Engineer: The surface our three-helix minibinder covers is a mostly helical stretch of a pentatricopeptide repeat-containing protein from Sesamum.

Target: MINQGLRPDVVTYNNLISGLCKMQRIQEAYNLFEKLESEGVRPDTITYNILIGYYCKAGLFEQAYALLDRGVASGLTPNTVTWHILVTNLLKRVTRRVEYRSDLN

Starting binder, our first template: MSEDERRLRRLYRYVIRDAKRKGVDEETAEKLIEIGIKLIEELEEAEEEGNEEEVEEMKDLAKEYKRIVERWLN

This is the structural model for those sequences.
């Protein structure tokens, strides 16, 4: 598995990147994203949305915006999913700061 | 204008185009975009002022907005 003689497609990379993001391993997810590009596999809107979403959830909005700029510069078209990710995470940022969970046991 | 607002407004045309492709009329899509931006700004203002009552009331609005935007993705 570590020996990369095969060239995974974008769907495979998206699944791996998503898995790393869920494990809070953002640097490894980003390294995999850069490896995808270096191997000539074209990232798609899903690739960017996964990373943007994780950066936003981690509070790293500047990095999320830089990634969005990079995607647009490479010809990606943001969509309504991109909008949903950004807006909901921006709204969560404020409500999380002041919210106390009343349903905690 | 905050950086968050500036970034969201750069998405305006992309989001309108995709929403129209999914059957949302342009006026409705524009209103949804402006409502989202305004909600973020007002929520951040309320938090900065320490107005916890207003932030709590706006949590419900934020949840409603999230549901409405999710319908766009269908």
């Amino acid at each position: 598995m570590i020996n990369q003689g095969l060239r995974p497609d974008v769907v495979t990379y998206n699944n791996l990147i998503s898995g790393l993001c869920k494990m809070q391993r953002i640097q490894e997810a980003y390294n995999l994203f850069e490896k995808l590009e270096s191997e000539g596999v074209r990232p798609d809107t899903i690739t960017y949305n996964i990373l943007i979403g994780y950066y936003c959830k981690a509070g790293l909005f500047e990095q999320a915006y830089a990634l969005l700029d990079r995607g647009v510069a490479s010809g990606l078209t943001p969509n309504t999913v991109t909008w949903h990710i950004l807006v909901t995470n921006l709204l969560k940022r404020v409500t999380r700061r002041v919210e106390y969970r009343s349903d905690l046991n | 204008m905050s950086e968050d607002e500036r970034r969201l407004r750069r998405l305006y045309r992309y989001v309108i185009r995709d929403a129209k492709r999914k059957g949302v009329d342009e006026e409705t899509a524009e209103k949804l975009i402006e409502i989202g931006i305004k909600l973020i700004e007002e929520l951040e203002e309320a938090e900065e002022e320490g107005n916890e009552e207003e932030v709590e009331e706006m949590k419900d609005l934020a949840k409603e907005y999230k549901r409405i935007v999710e319908r766009w993705l269908n």

Analyst: That surface has a hydrophobic middle, including W83, V87, L90 and L91, flanked by polar and charged residues. All structures and binding outcomes here are model predictions, not measurements.

Engineer: Take K22L/L39E/E47D/L73Y. Binder K22 hydrogen-bonds to target T80, L39 grazes L91, E47 pairs with R97, and L73 touches T80, V81 and H84.

Analyst: Predicted affinity decreases sharply, and no reliable pose emerges. Leucine cannot supply K22's hydrogen bond, one possible cause among four swaps.

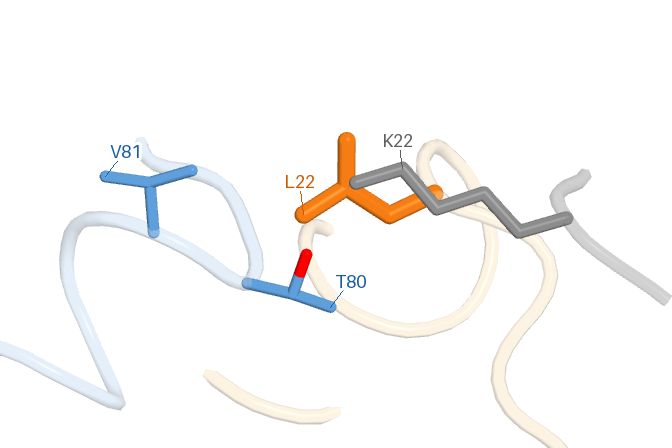
K22L overlaid on the template pose near target T80 and V81, with the old side chain gray, the new orange and target residues blue. Each close-up shows one of several predicted models, with close polar atoms joined by dashes; the description keeps to bonds found in a majority of the models.

Engineer: What about D4E/Y14L/E47G? Binder D4 bonds to target Y65 and R93, Y14 rests on T77 and P78, and E47 meets V94 and R97.

Analyst: It is far less likely to bind, by the model, which cannot place it confidently. Glycine forfeits a salt bridge and may loosen helix 2.

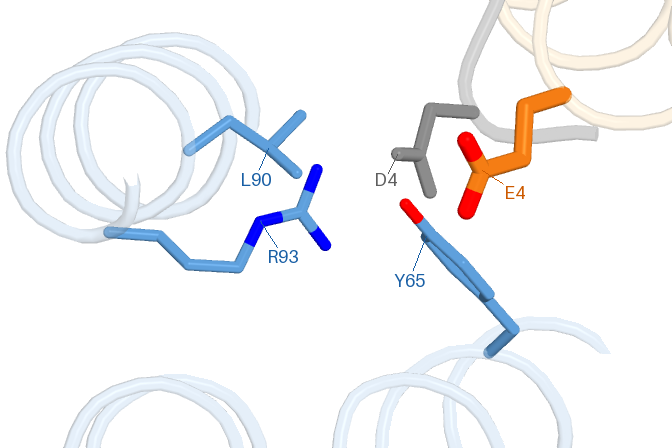
D4E overlaid on the template pose near target Y65, L90 and R93.

Engineer: In L43N/A62N/Y65V/K66T, the original binder residues touch target V94, L91, W83 and T88, respectively.

Analyst: The variant is far inferior by the score, with an uncertain pose. Asparagines probably suit the hydrophobic surface poorly, and valine cannot hydrogen-bond to W83 as tyrosine does.

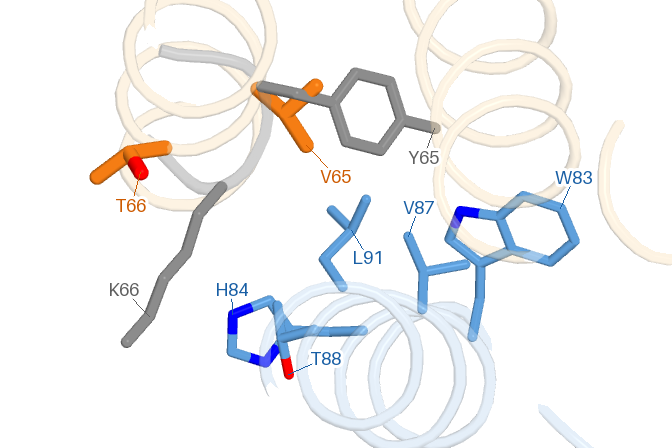
K66T/Y65V overlaid on the template pose near target W83, V87 and T88.

Engineer: And R7H/L11I/L43N/K66H? Binder R7 pairs with target D69, L11 contacts L68, P78 and W83, L43 meets V94, and K66 meets T88.

Analyst: These are predicted to weaken binding greatly, leaving no dependable pose. L43N again puts an amide against a hydrophobic residue, though its share is unknown.

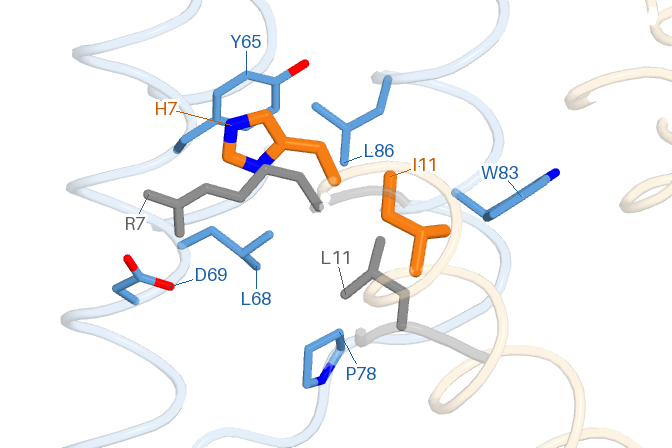
L11I/R7H overlaid on the template pose near target L68, D69 and W83.

Engineer: Consider V15A/A19E/E47D/A62E. Binder V15 covers target T80 and W83, A19 brushes T80, E47 pairs with R97, and A62 faces L91.

Analyst: Predicted affinity decreases steeply, and placement is unresolved. Burying a glutamate against L91 could be costly.

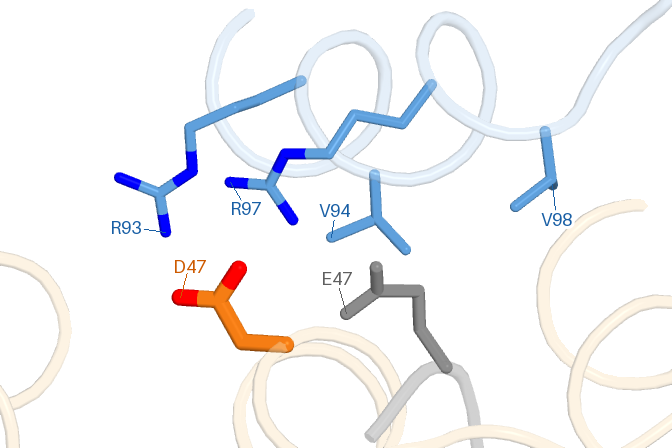
E47D overlaid on the template pose near target V94 and R97.

Engineer: How does I37W/E44Q/V69Q fare? Binder I37 touches target W83, E44 pairs with R93, and V69 lies against H84.

Analyst: By the score it is much inferior, without a trustworthy pose. Tryptophan may crowd W83, while glutamine removes the charge facing R93.

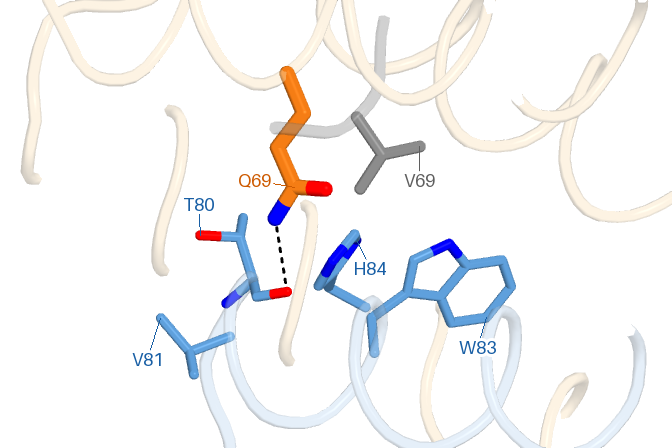
V69Q with target T80, W83 and H84.

Engineer: Then R10S/L11F/Y65L/K66P? Binder R10 skims target D69, L11 and Y65 contact W83, and K66 touches T88.

Analyst: It is much less likely to bind, by the model, and finds no convincing position. Proline plausibly disrupts helix 3.

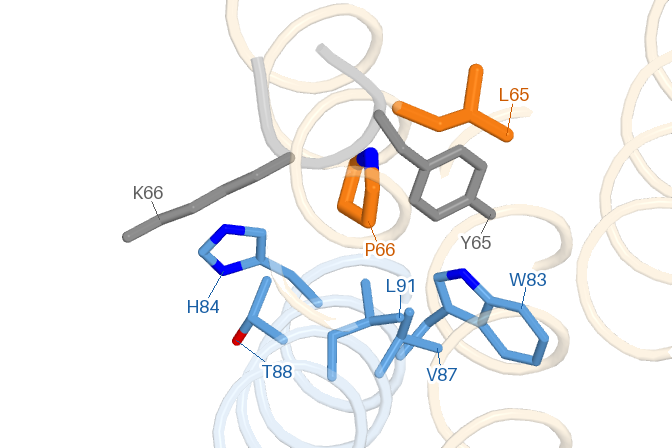
Y65L/K66P overlaid on the template pose near target W83, V87 and T88.

Engineer: Take E3A/L8Y/L39Y. Binder E3 has no lasting contact, L8 nestles among target W83, L86, V87 and L90, and L39 grazes L91.

Analyst: A large decrease in predicted affinity follows, with the pose in doubt. L8's hydrophobic niche may not accommodate tyrosine.

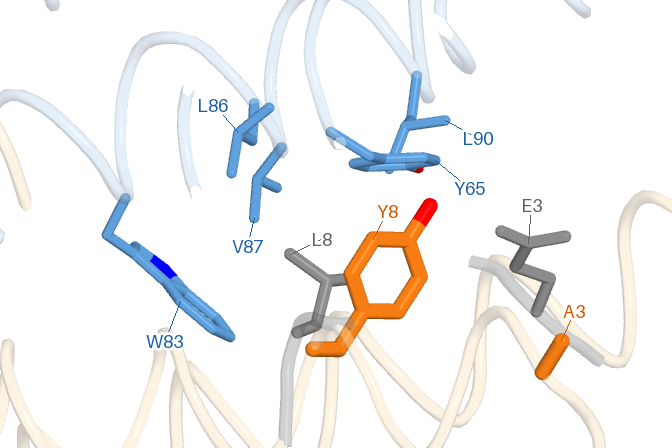
L8Y/E3A overlaid on the template pose near target Y65, W83 and L90.

Engineer: What of R7L/I33F/I37Y? Binder R7 contacts target Y65 and D69, while both isoleucines touch W83.

Analyst: The set is predicted to weaken binding severely, and no clear pose forms. Two added rings may overfill the space beside W83, and leucine offers D69 no polar partner.

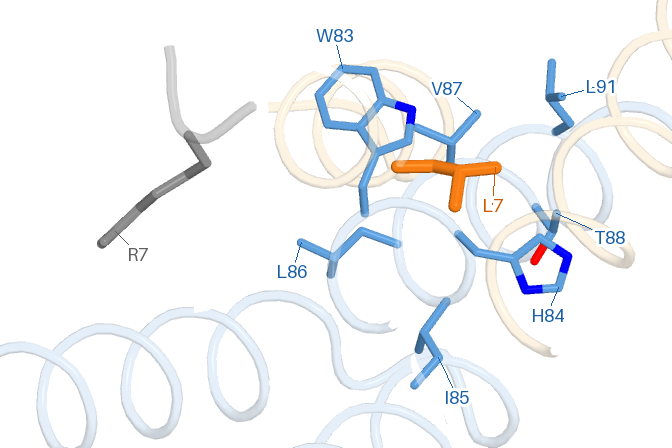
R7L overlaid on the template pose, with target W83, L86 and V87 drawn.

Engineer: In R7Q/R10K/D18E/L39I, binder R7 and R10 face target D69, D18 hydrogen-bonds to T80's side chain and backbone, and L39 brushes L91.

Analyst: It is far inferior by the score. The binder docks differently: its I39 touches target V94, while the other three lack steady contacts. Even conservative swaps may upset hydrogen bonds that depend on reach.

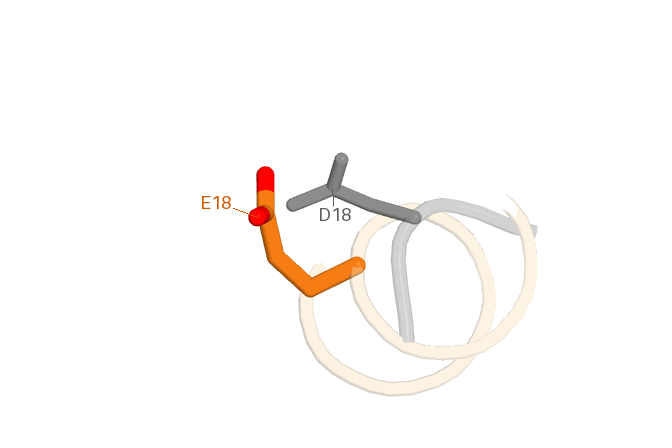
D18E with the old binder overlaid on the new pose, and no target residue near enough to draw.

Engineer: How about L39M/V69G/E70K? Binder L39 grazes target L91, and V69 and E70 lean on H84.

Analyst: Predicted affinity decreases, though less drastically. Binder M39 now packs against L91, but G69 and K70 scarcely reach H84, a loss that probably outweighs the gain.

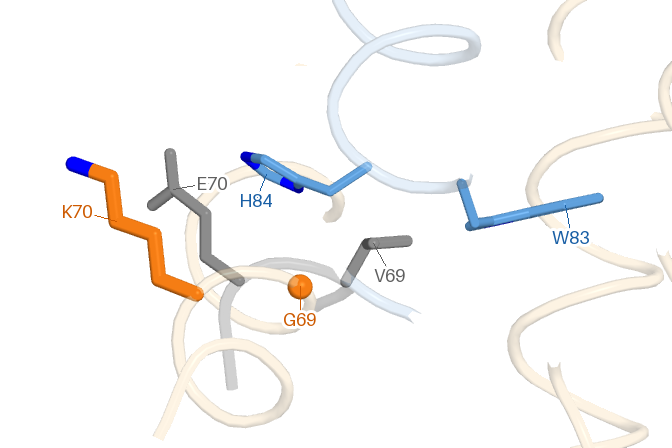
V69G/E70K with target W83 and H84.

Engineer: Consider I40F/E47D/E56K/K66I. Binder I40 touches target V87, L90 and L91, E47 meets V94 and R97, E56 has no steady partner, and K66 rests on T88 near K92.

Analyst: This variant is more likely to bind, by the model, and becomes the template. Binder D47 pairs with both R97 and R101, and E52 gains V98 and R101. I66 contacts T88 and L91, presumably relieving repulsion from K92. F40 keeps only L90, and K56 still lacks a steady partner. No swap earns sole credit, but E47D's earlier appearances now look less suspect.

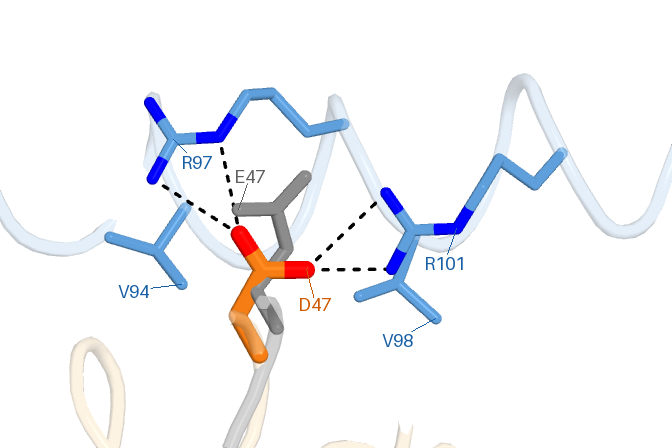
E47D with target V94, R97 and R101.

Engineer: And D18S/I33F/E70K? Binder D18 bonds to target T80, I33 touches W83, and E70 meets H84.

Analyst: They are predicted to weaken binding substantially. The pose shifts, and none of the new residues holds a contact. As with D18E, disturbing the T80 hydrogen bonds may matter, though I33F and E70K are also repeat suspects.

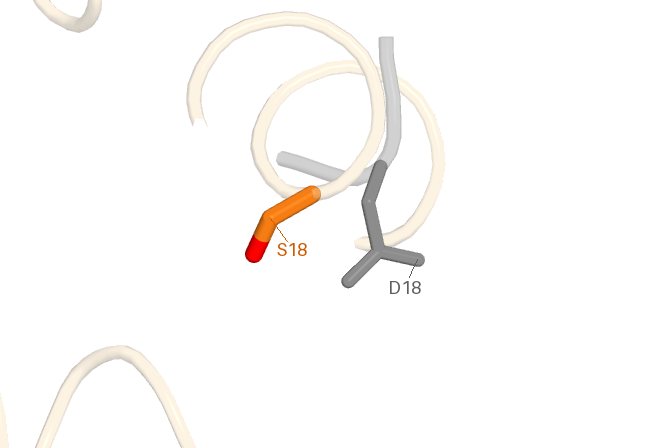
D18S with the old binder overlaid on the new pose, and no target residue within drawing range.

Engineer: Take R7Y/I33V/E52D. Binder R7 contacts target Y65 and D69, I33 touches W83, and E52 meets V98 and R101.

Analyst: Predicted affinity increases, so this becomes the template. Binder Y7 packs against target Y65, L68 and D69 and hydrogen-bonds to D69. Binder R10 takes over the D69 salt bridge, L11 gains T82, and V33 and D52 keep their predecessors' contacts. Tyrosine's combination of ring and hydroxyl may explain the gain, although it is not tested alone.

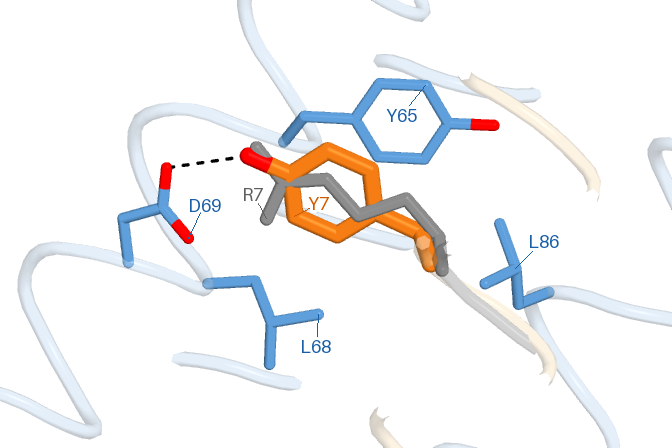
R7Y with target Y65, L68 and D69.

Engineer: What about D4N/Y14R/D52Y? Binder D4 pairs with target R93, Y14 covers T77 and P78, and D52 pairs with R101.

Analyst: By the score, it is far inferior. The binder sits differently, with no stable contact at these positions, perhaps because two acids facing arginines are gone.

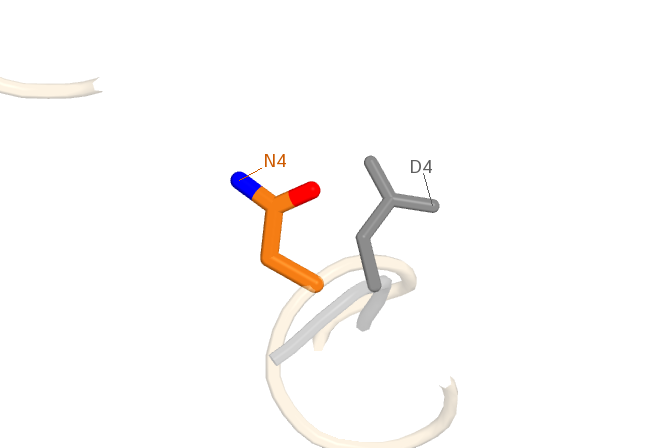
D4N with the old binder overlaid on the new pose, and no target residue close enough to show.

Engineer: In V69I/W72V/L73F, binder V69 touches target H84, W72 now has no steady contact, and L73 meets T80.

Analyst: It is far less likely to bind, by the model, with no settled pose. The contacts do not explain so large a drop.

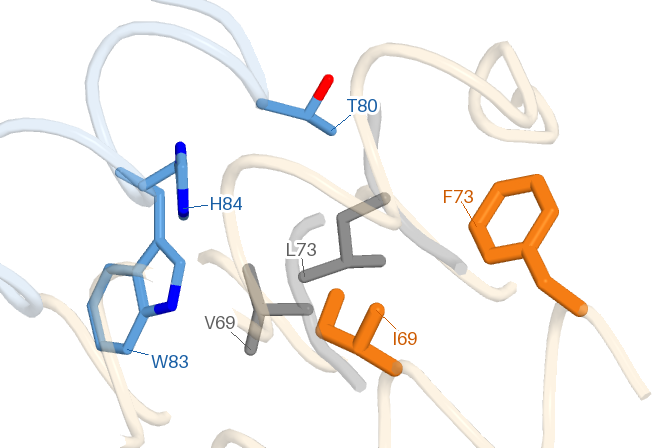
L73F/V69I overlaid on the template pose near target T80, W83 and H84.

Engineer: How does F40Y/V55T/Y65N/L73S fare? Binder F40 covers target L90 and L91, V55 touches T95 and V98, Y65 contacts W83 and V87, and L73 meets T80.

Analyst: Predicted affinity decreases greatly, and docking is uncertain. Each swap raises polarity, probably eroding hydrophobic packing.

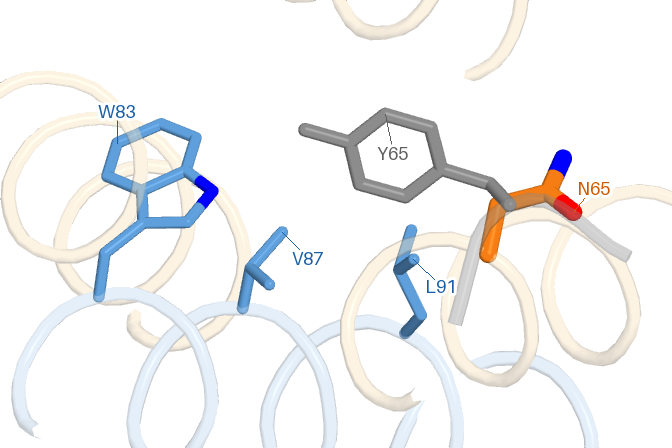
Y65N overlaid on the template pose near target W83, V87 and L91.

Engineer: And I37F/F40Y/Y65Q? Binder I37 and Y65 both contact target W83, and F40 lies on L90 and L91.

Analyst: It is much inferior by the score, lacking a credible pose. Every variant enlarging binder I37 or replacing binder Y65 fares badly, suggesting a close fit around W83.

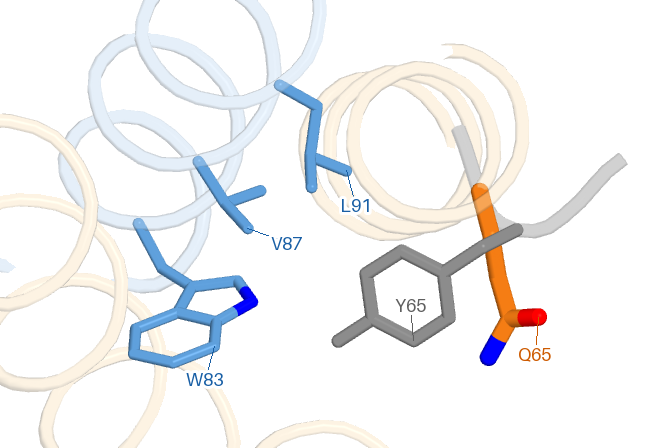
Y65Q overlaid on the template pose near target W83, V87 and L91.

Engineer: Consider E3D/E44Y/E70L. Binder E3 now touches target Y65, E44 meets R93 and V94, and E70 rests on H84.

Analyst: The swaps are predicted to weaken binding heavily, and no reliable pose remains. Like E44Q, E44Y removes an acid facing R93, a plausible contributor.

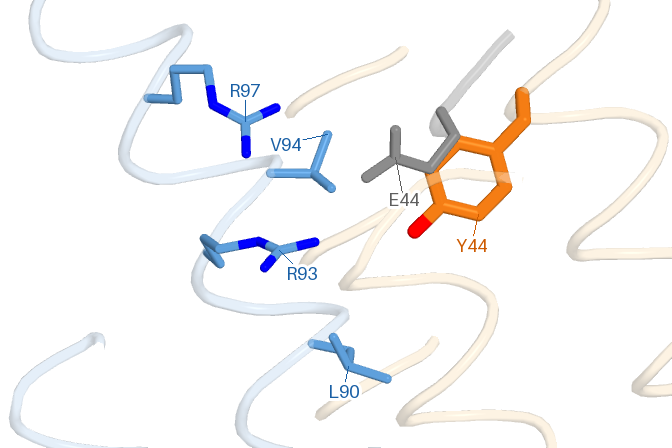
E44Y overlaid on the template pose near target R93, V94 and R97.

Engineer: Which design comes out best overall?

Analyst: The template carrying R7Y/I33V/I40F/E47D/E52D/E56K/K66I, which is superior to the start by the score and has a confidently predicted interface: MSEDERYLRRLYRYVIRDAKRKGVDEETAEKLVEIGIKLFEELEEADEEGNDEEVKEMKDLAKEYIRIVERWLN

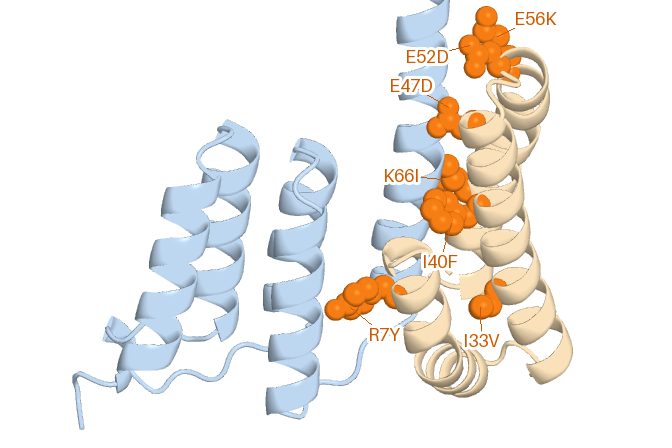
The final complex, with the target pale blue, the binder pale orange and side chains differing from the start as orange spheres.

Engineer: So what does this target want from a binder?

Analyst: The predictions favor snug aliphatic residues at binder positions 8, 11, 15, 33 and 37 around target W83, with binder Y65 hydrogen-bonding to it. Hydrophobic residues at binder 40, 43, 62 and 66 cover target L90, L91 and V94.

At the edges, they favor acids at binder 4 and 44 for target R93, and at 47 and 52 for R97 and R101. Binder Y7 and R10 serve target D69, D18 and K22 hold T80, and V69 and E70 cover H84.

They disfavor added bulk around target W83, polar groups against the hydrophobic middle, proline or glycine within the helices, and losing the arginines' acidic partners. Since swaps always come in groups, each single-position preference remains an inference.